User: The target is PTS sugar transporter subunit IIA from Mycoplasmatota, possibly a single domain of it: MNKFTWIFLNIITFGILKLVATRKAKRISSQINHELIKSEKLPFDLDQLINILGGLENIQTTQATLNMIKINVVDKTKVNQDQIKSRLKINGIMWASHDLSLVCGDYASSLSEQINQLKNR

The starting nanobody, numbered sequentially along its chain, is: QVQLVESGGGVVQTGDSLMLSCTVSGHDFSQYHMGWFRQTPRKQREFVAAIGGYTGKTIYGNSVKGRFTVSRDNAKNMVYLRMNSLKPEDTAVYFCAVPGPGGPLSGNPADFDYWGQGTQVTVSS

Predicted structure:
């Protein structure tokens, strides 16, 4: 095996291994979150939350911890913050630039995953 | 401004099937829950069915569960109500409806701000 072939195989193999490991880790993390946090039920209608946030197209990404969801939005002015409190009963609301953080119950991971599933359709 | 137009009503026989349509204009259709209600002269307005905009989740009134199916075609801005095994007690004016901003997926008519004019369905014995 010549020097070029060895270098080429190492670059491609390393890139493929990193991509596969990243995809596998993301899949396993999502799977574990489902198993560890058994609350798949939301205390509100998912369509209602998405509408209050300005529609599915206004939601770019979501990330969750145990009790919080961080939602990156395109246009902050489309988010009806008063209805987050009054209709969804979520009182912990924080903005950092275009990132909206909501203090949720133990359903935060389920909520994030359900939103991401809708976006991937 | 949201405009709702029902169609597909008519006179049918007991046991027949009928499909109602509702065309929605004025807003991004996929954001809206859609509801079907019916009204008879003798009774209060009754919930029939509702469907979520993004999730497609459906809920049904107890009197129609198993016989009626609500569906939507967001590309055509249409909602459908397929009514099978029709009975004389299904005779009513049928309305489609849309909730106000931030409204829930609900069977409560008070949650709906925009209503169509209605289409008559008459089921003969």
């Amino acid at each position: 095996m010549n020097k070029f072939t060895w270098i080429f195989l190492n670059i491609i193999t390393f890139g493929i291994l990193k991509l596969v490991a990243t995809r596998k880790a993301k899949r396993i993390s999502s799977q574990i979150n489902h198993e560890l946090i058994k609350s798949e039920k939301l205390p509100f209608d998912l369509d209602q939350l998405i509408n209050i946030l300005g529609g599915l197209e206004n939601i770019q990404t979501t990330q969750a911890t145990l009790n919080m969801i961080k939602i990156n939005v395109v246009d902050k002015t489309k988010v009806n913050q008063d209805q987050i409190k009054s209709r969804l009963k979520i009182n912990g609301i924080m903005w950092a630039s275009h990132d909206l953080s909501l203090v949720c119950g133990d359903y935060a991971s389920s909520l994030s995953e359900q939103i991401n599933q809708l976006k991937n359709r | 401004q949201v405009q709702l137009v029902e169609s597909g009503g008519g006179v049918v026989q007991t046991g027949d099937s009928l499909m109602l349509s509702c065309t929605v204009s004025g807003h991004d259709f996929s954001q809206y829950h859609m509801g079907w209600f019916r009204q008879t002269p003798r009774k209060q307005r009754e919930f029939v069915a509702a469907i979520g905009g993004y999730t497609g989740k459906t809920i049904y009134g107890n009197s129609v569960k198993g016989r009626f199916t609500v569906s939507r075609d967001n590309a055509k801005n249409m909602v459908y109500l397929r009514m099978n095994s029709l009975k004389p007690e299904d005779t009513a004016v049928y309305f489609c409806a849309v909730p106000g901003p931030g409204g829930p997926l609900s069977g409560n008519p008070a949650d709906f701000d925009y209503w169509g004019q209605g289409t008559q369905v008459t089921v003969s014995s």

Model: All structures and binding outcomes here are computed predictions, not experimental measurements.

User: The first round swaps the binder's Tyr54 to Phe and Gly102 to Arg. Tyr54, in CDR2, lies against the target's Ile50, Gly55 and Leu56, hydrogen-bonding to Asp47 and Leu56's backbone. Gly102, in CDR3, makes backbone hydrogen bonds to Gln48 and Arg87. What happens?

Model: Predicted affinity is lower, so the starting design stays. Phe54 lacks the hydroxyl to bond with Leu56. Arg102 reaches the target's Asn51, Ile52 and Asn80 but loses the Arg87 bond, perhaps through charge repulsion. Either swap could be responsible.

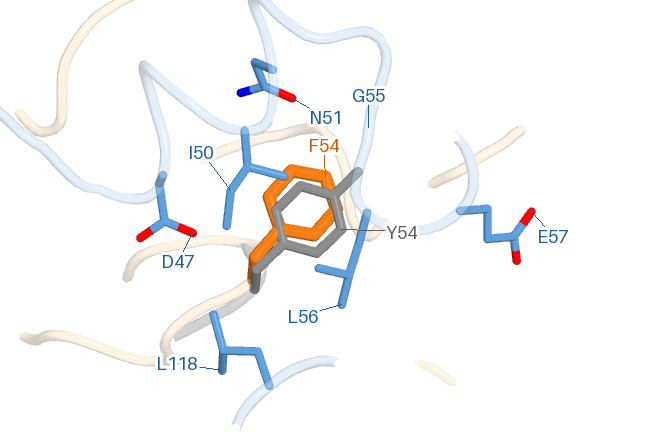
Tyr54 to Phe near the target's Ile50, Gly55 and Leu56, with the old side chain gray, the new one orange and target residues blue. These views use one predicted model apiece and draw its polar contacts as dashes; the description keeps to bonds found in a majority of the models.

User: What about Gly52 to Asn in the binder's CDR2? The glycine only grazes the target's Asp47.

Model: This is predicted to weaken binding greatly, and it is dropped. The variant has no reliable placement on the target, so its contacts cannot be read. There may be little room for a side chain here.

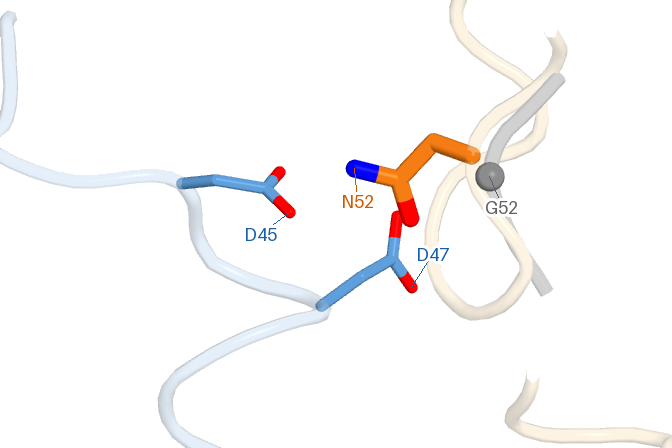
Gly52 to Asn, laid onto the earlier pose, beside the target's Asp45 and Asp47.

User: Suppose the binder takes Gly52 to Tyr with Pro104 to Lys. The CDR3 proline lightly brushes the target's Asp45, Gln48 and Arg87.

Model: The pair is computed to be unfavorable and is set aside. Tyr52 meets the target's Asp45 and Asp47, while Lys104 makes little contact. The binder's His33 and Leu105 lose their bonds to Asp45, and Tyr54 its bond to Leu56. Crowding at 52 would fit, though the lysine may contribute.

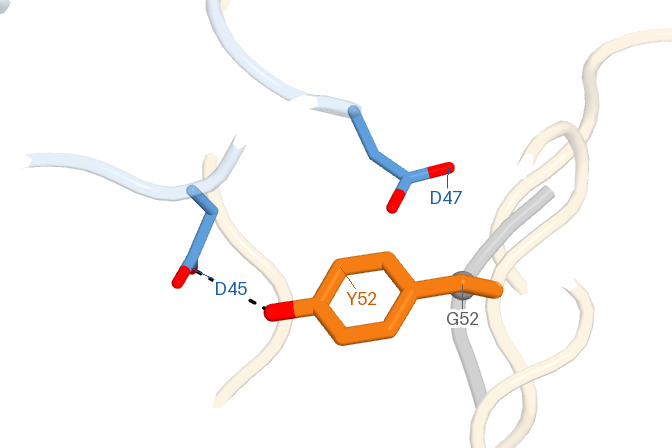
Gly52 to Tyr beside the target's Asp45 and Asp47.

User: How does Gln31 to Arg fare in the binder's CDR1? The glutamine rests on the target's Gly55, bonding to Glu57 and, through its backbone, to Asn51.

Model: Predicted affinity is higher, making this the best design so far. Arg31 keeps the backbone bond, adds hydrogen bonds to the target's Asn51, and lies along Gly54 and Gly55. Its length and hydrogen-bond donors probably suit this turn, and its charge may complement nearby Glu57.

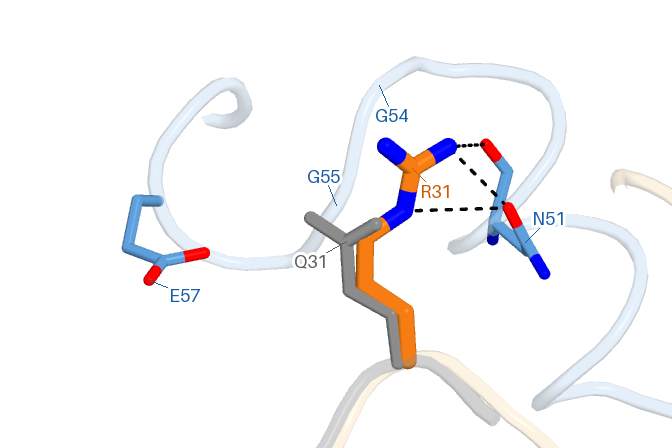
Gln31 to Arg near the target's Asn51, Gly54, Gly55 and Glu57.

User: Next door, the binder's Tyr32 hardly reaches the target's Asn51. What does Tyr32 to His do?

Model: Predicted binding is about the same, so Tyr32 stays. His32 makes no lasting target contact, and the binder's Arg31 sits less snugly. Position 32 seems peripheral.

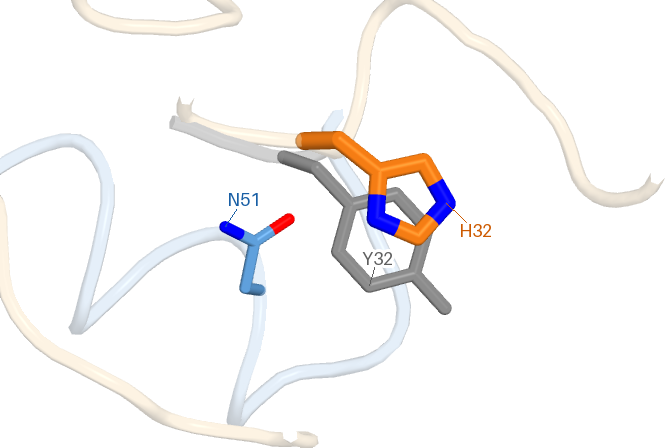
Tyr32 to His near the target's Asn51.

User: Now take the binder's Tyr54 to Trp and Gly102 to Tyr. The old residues sit at the target's Ile50, Gly55 and Leu56, and at Gln48 and Arg87, respectively.

Model: Together they are predicted to strengthen binding, and both join Arg31 in the best design so far. Trp54 covers the target's Asp47, Ile50, Gly55 and Leu56, hydrogen-bonds to Asn51, and bonds through its backbone to Asp47 and Arg121. Tyr102 spreads across Asn51, Ile52, Asn80, Gln83 and Arg87. Both rings plausibly bury more surface, but their shares cannot be separated.

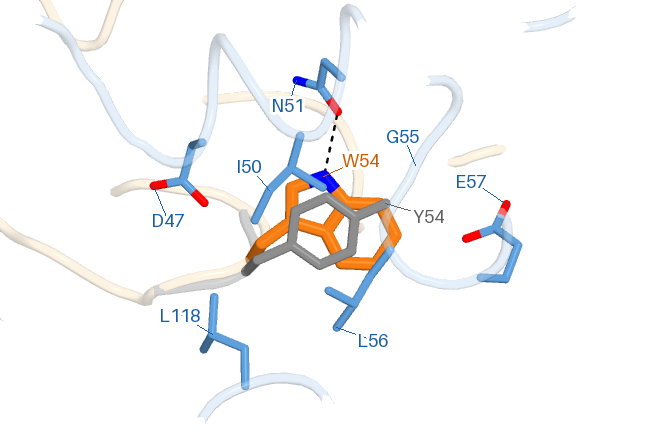
Tyr54 to Trp among the target's Asp47, Ile50, Asn51, Gly55 and Leu56.

User: The binder's His33, in CDR1, hydrogen-bonds to the target's Asp45 and leans on Asp47. What comes of His33 to Ser?

Model: The swap is computed to be favorable and enters the best design so far. Ser33 only skims the target's Asp47, but the binder's Gly53 gains a backbone hydrogen bond to that aspartate. Removing the ring may let CDR2 settle closer, outweighing the lost Asp45 bond.

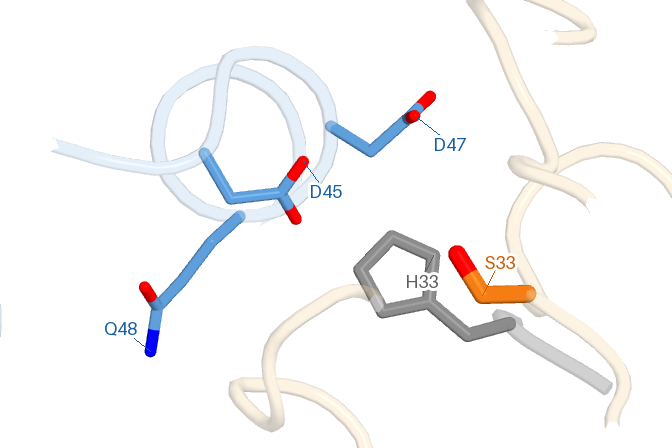
His33 to Ser near the target's Asp45, Asp47 and Gln48.

User: And Pro101 to Arg with Pro104 to Ala, in the binder's CDR3? Pro101's backbone bonds to the target's Asn51, while Pro104 rests against Gln48.

Model: Predicted affinity is essentially unchanged, and both prolines stay. Arg101 keeps the backbone bond, and Ala104 touches the target's Asp45 and Gln48. Neither proline ring appears essential.

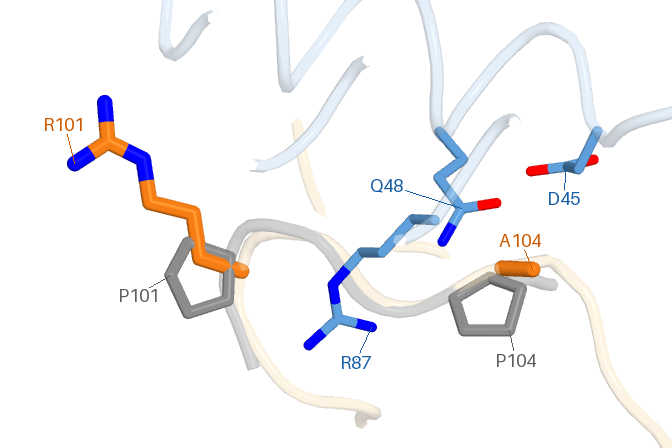
Pro104 to Ala and Pro101 to Arg, with the target's Asp45, Gln48 and Arg87.

User: This round combines the binder's Ser33 to Thr and Tyr102 to Arg. Ser33 skims the target's Asp47. Tyr102 covers its broad patch, here bonding to Gln48, Asn80 and Arg87.

Model: The combination is predicted to weaken binding, so neither is kept. Thr33 has no persistent contact. Arg102 retains the target's Gln48, Asn51 and Ile52 but loses Asn80, Gln83 and Arg87. That shrinkage, perhaps from repulsion by Arg87, is a likely cause, though the threonine may also matter.

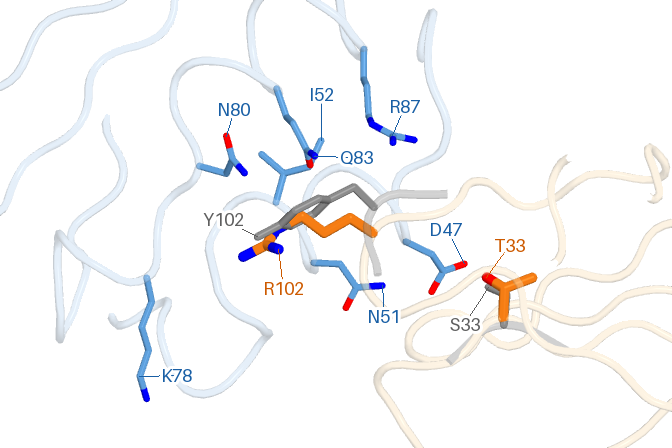
Tyr102 to Arg and Ser33 to Thr, with the target's Asp47, Asn51, Ile52, Asn80 and Arg87.

User: The binder's Gly100, in CDR3, makes no regular target contact. What about Gly100 to Glu?

Model: Computed affinity holds level, and Gly100 remains. Glu100 forms a salt bridge with the target's Arg87, and the binder's Lys57 forms one with Asp45. However, the binder's Tyr102 loses its bonds to Asn80 and Arg87, so gains and losses may cancel.

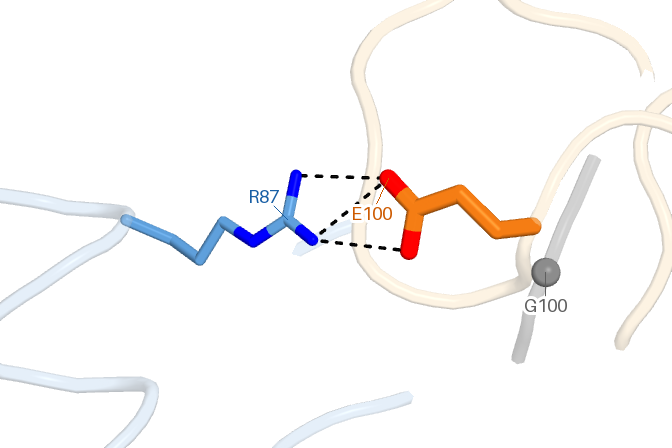
Gly100 to Glu beside the target's Arg87.

User: What follows from Gly53 to Asn in the binder's CDR2, where the glycine's backbone bonds to the target's Asp47?

Model: The swap is computed to be neutral and is not adopted. Asn53 bonds to the target's Asn51 instead, apparently an even trade.

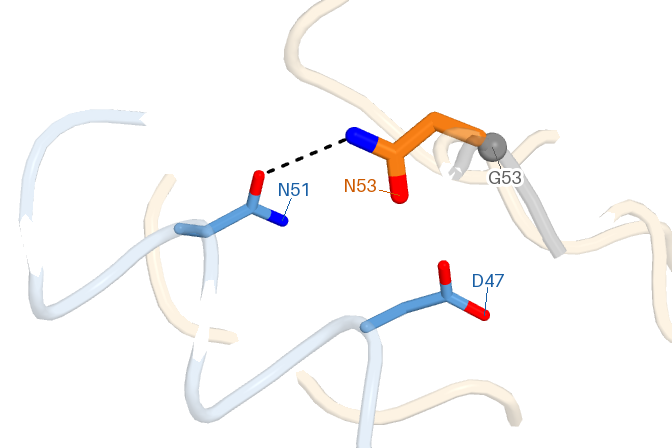
Gly53 to Asn near the target's Asp47 and Asn51.

User: Consider the binder's Tyr102 to Glu with Leu105 to His. Tyr102 spans the target's Ile52, Asn80 and Arg87 region, and Leu105, also in CDR3, bonds to Asp45 through its backbone.

Model: Predicted affinity is lower, and both are discarded. Glu102 keeps most of the tyrosine's partners but loses the target's Arg87, despite their opposite charges. His105 adds a hydrogen bond to Asp45. Replacing a ring with a charge beside hydrophobic Ile52 may be costly, but neither swap is isolated.

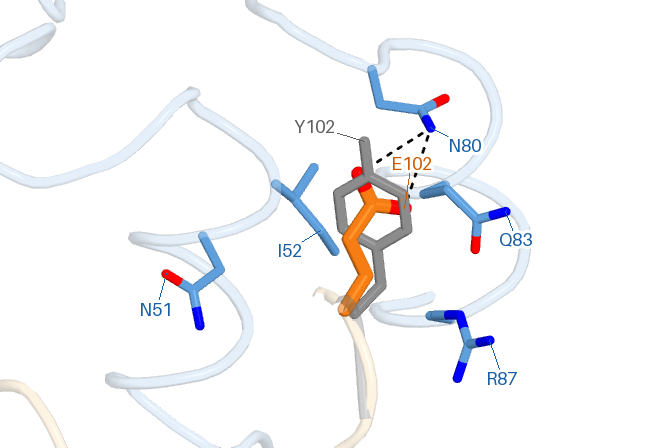
Tyr102 to Glu among the target's Asn51, Ile52, Asn80, Gln83 and Arg87.

User: How about the binder's Pro101 to Arg alone, given the proline's backbone bond to the target's Asn51?

Model: Predicted binding hardly changes, so Pro101 stays. The backbone bond survives, although the binder's Arg31 loses a bond to the target's Gly54. The new side chain finds no partner, suggesting that the backbone does the work here.

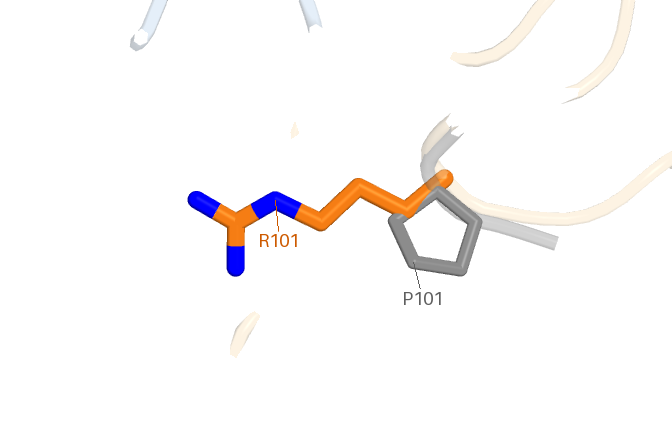
Pro101 to Arg, with no target residue close enough to draw.

User: The binder's Trp54 covers the target's Asp47, Ile50, Gly55 and Leu56 and bonds to Asn51. What does Trp54 to Ile do?

Model: It is computed to be unfavorable, and Trp54 is retained. Ile54 keeps the backbone bonds and touches the target's Ile50 and Leu56, but gives up the rest. The binder's Arg31 also shifts toward Asn51, losing a salt bridge with Glu57. Hydrophobicity alone seems insufficient without a broad ring that can donate a hydrogen bond.

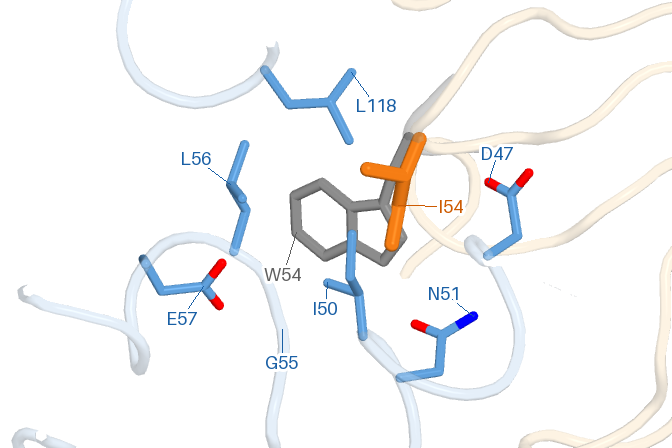
Trp54 to Ile near the target's Ile50, Asn51, Gly55 and Leu56.

User: And the binder's Tyr102 to Pro? The tyrosine lies across the target's Asn51, Ile52 and Gln83 and bonds to Gln48, Asn80 and Arg87.

Model: This is predicted to weaken binding, so Tyr102 stays. Pro102 merely brushes the target's Asn51 and Arg87, and the binder's Gly53 loses its Asp47 bond. Proline lacks both the reach and a backbone NH, which probably explains the loss.

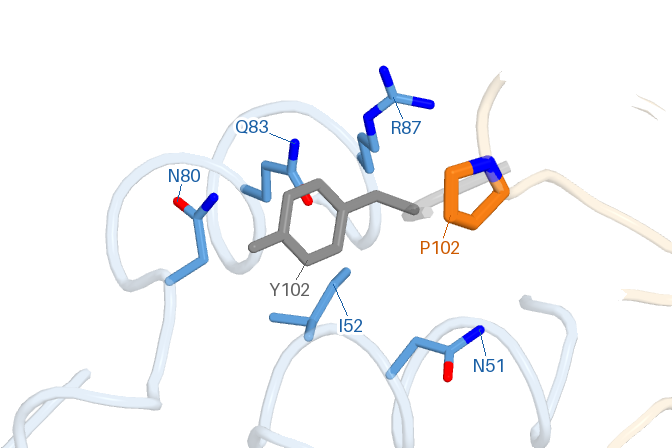
Tyr102 to Pro near the target's Asn51, Ile52, Asn80, Gln83 and Arg87.

User: Take the binder's Thr55 to Val with Gly103 to Gln. Thr55, in CDR2, sits against the target's Leu46 and Asp47, bonding to Asp47 through both backbone and side chain. Gly103, in CDR3, grazes Gln48 and Arg87.

Model: Predicted affinity is lower, and neither swap is carried forward. Val55 fits similarly but has no hydroxyl for the target's Asp47, while Gln103 gains nothing. The binder's Asp28 also sits near the target's like-charged Glu57. The missing hydroxyl is a plausible cause, though the pairing leaves that uncertain.

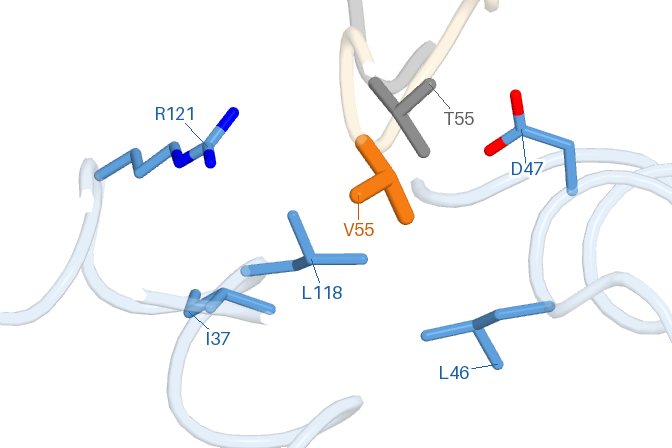
Thr55 to Val beside the target's Leu46 and Asp47.

User: Which design comes out best overall?

Model: The one carrying Gln31 to Arg, His33 to Ser, Tyr54 to Trp and Gly102 to Tyr. Its predicted affinity is far higher than the starting design's, and its interface is modelled with confidence.

Its sequence is: QVQLVESGGGVVQTGDSLMLSCTVSGHDFSRYSMGWFRQTPRKQREFVAAIGGWTGKTIYGNSVKGRFTVSRDNAKNMVYLRMNSLKPEDTAVYFCAVPGPYGPLSGNPADFDYWGQGTQVTVSS

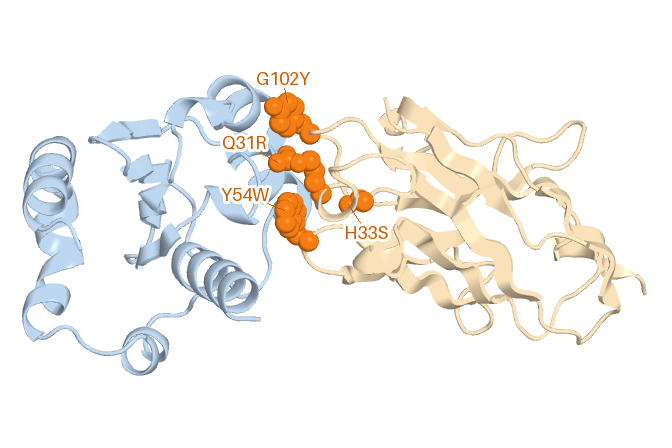
The final complex, with the target pale blue, the binder pale orange and the changed side chains as orange spheres.

User: What does this target want from a binder?

Model: The predictions favor large aromatic side chains with hydrogen-bond donors on either side of the target's Asn51. The binder's Trp54 covers Ile50, Gly55 and Leu56, while Tyr102 covers Ile52, Asn80, Gln83 and Arg87. They also favor arginine at binder position 31, facing the target's Gly54 and Glu57, a small serine at 33, and probably threonine's hydroxyl at 55 for Asp47. The backbones of binder residues 53, 101 and 105 add hydrogen bonds to Asp47, Asn51 and Asp45, respectively.

The predictions argue against enlarging the binder's Gly52, shrinking Trp54 or putting proline at 102. Charged residues at 102 also look unpromising, though they appear only in paired swaps. Extra polar contacts are not enough by themselves, since those at binder positions 53 and 100 displace existing bonds and bring no predicted gain.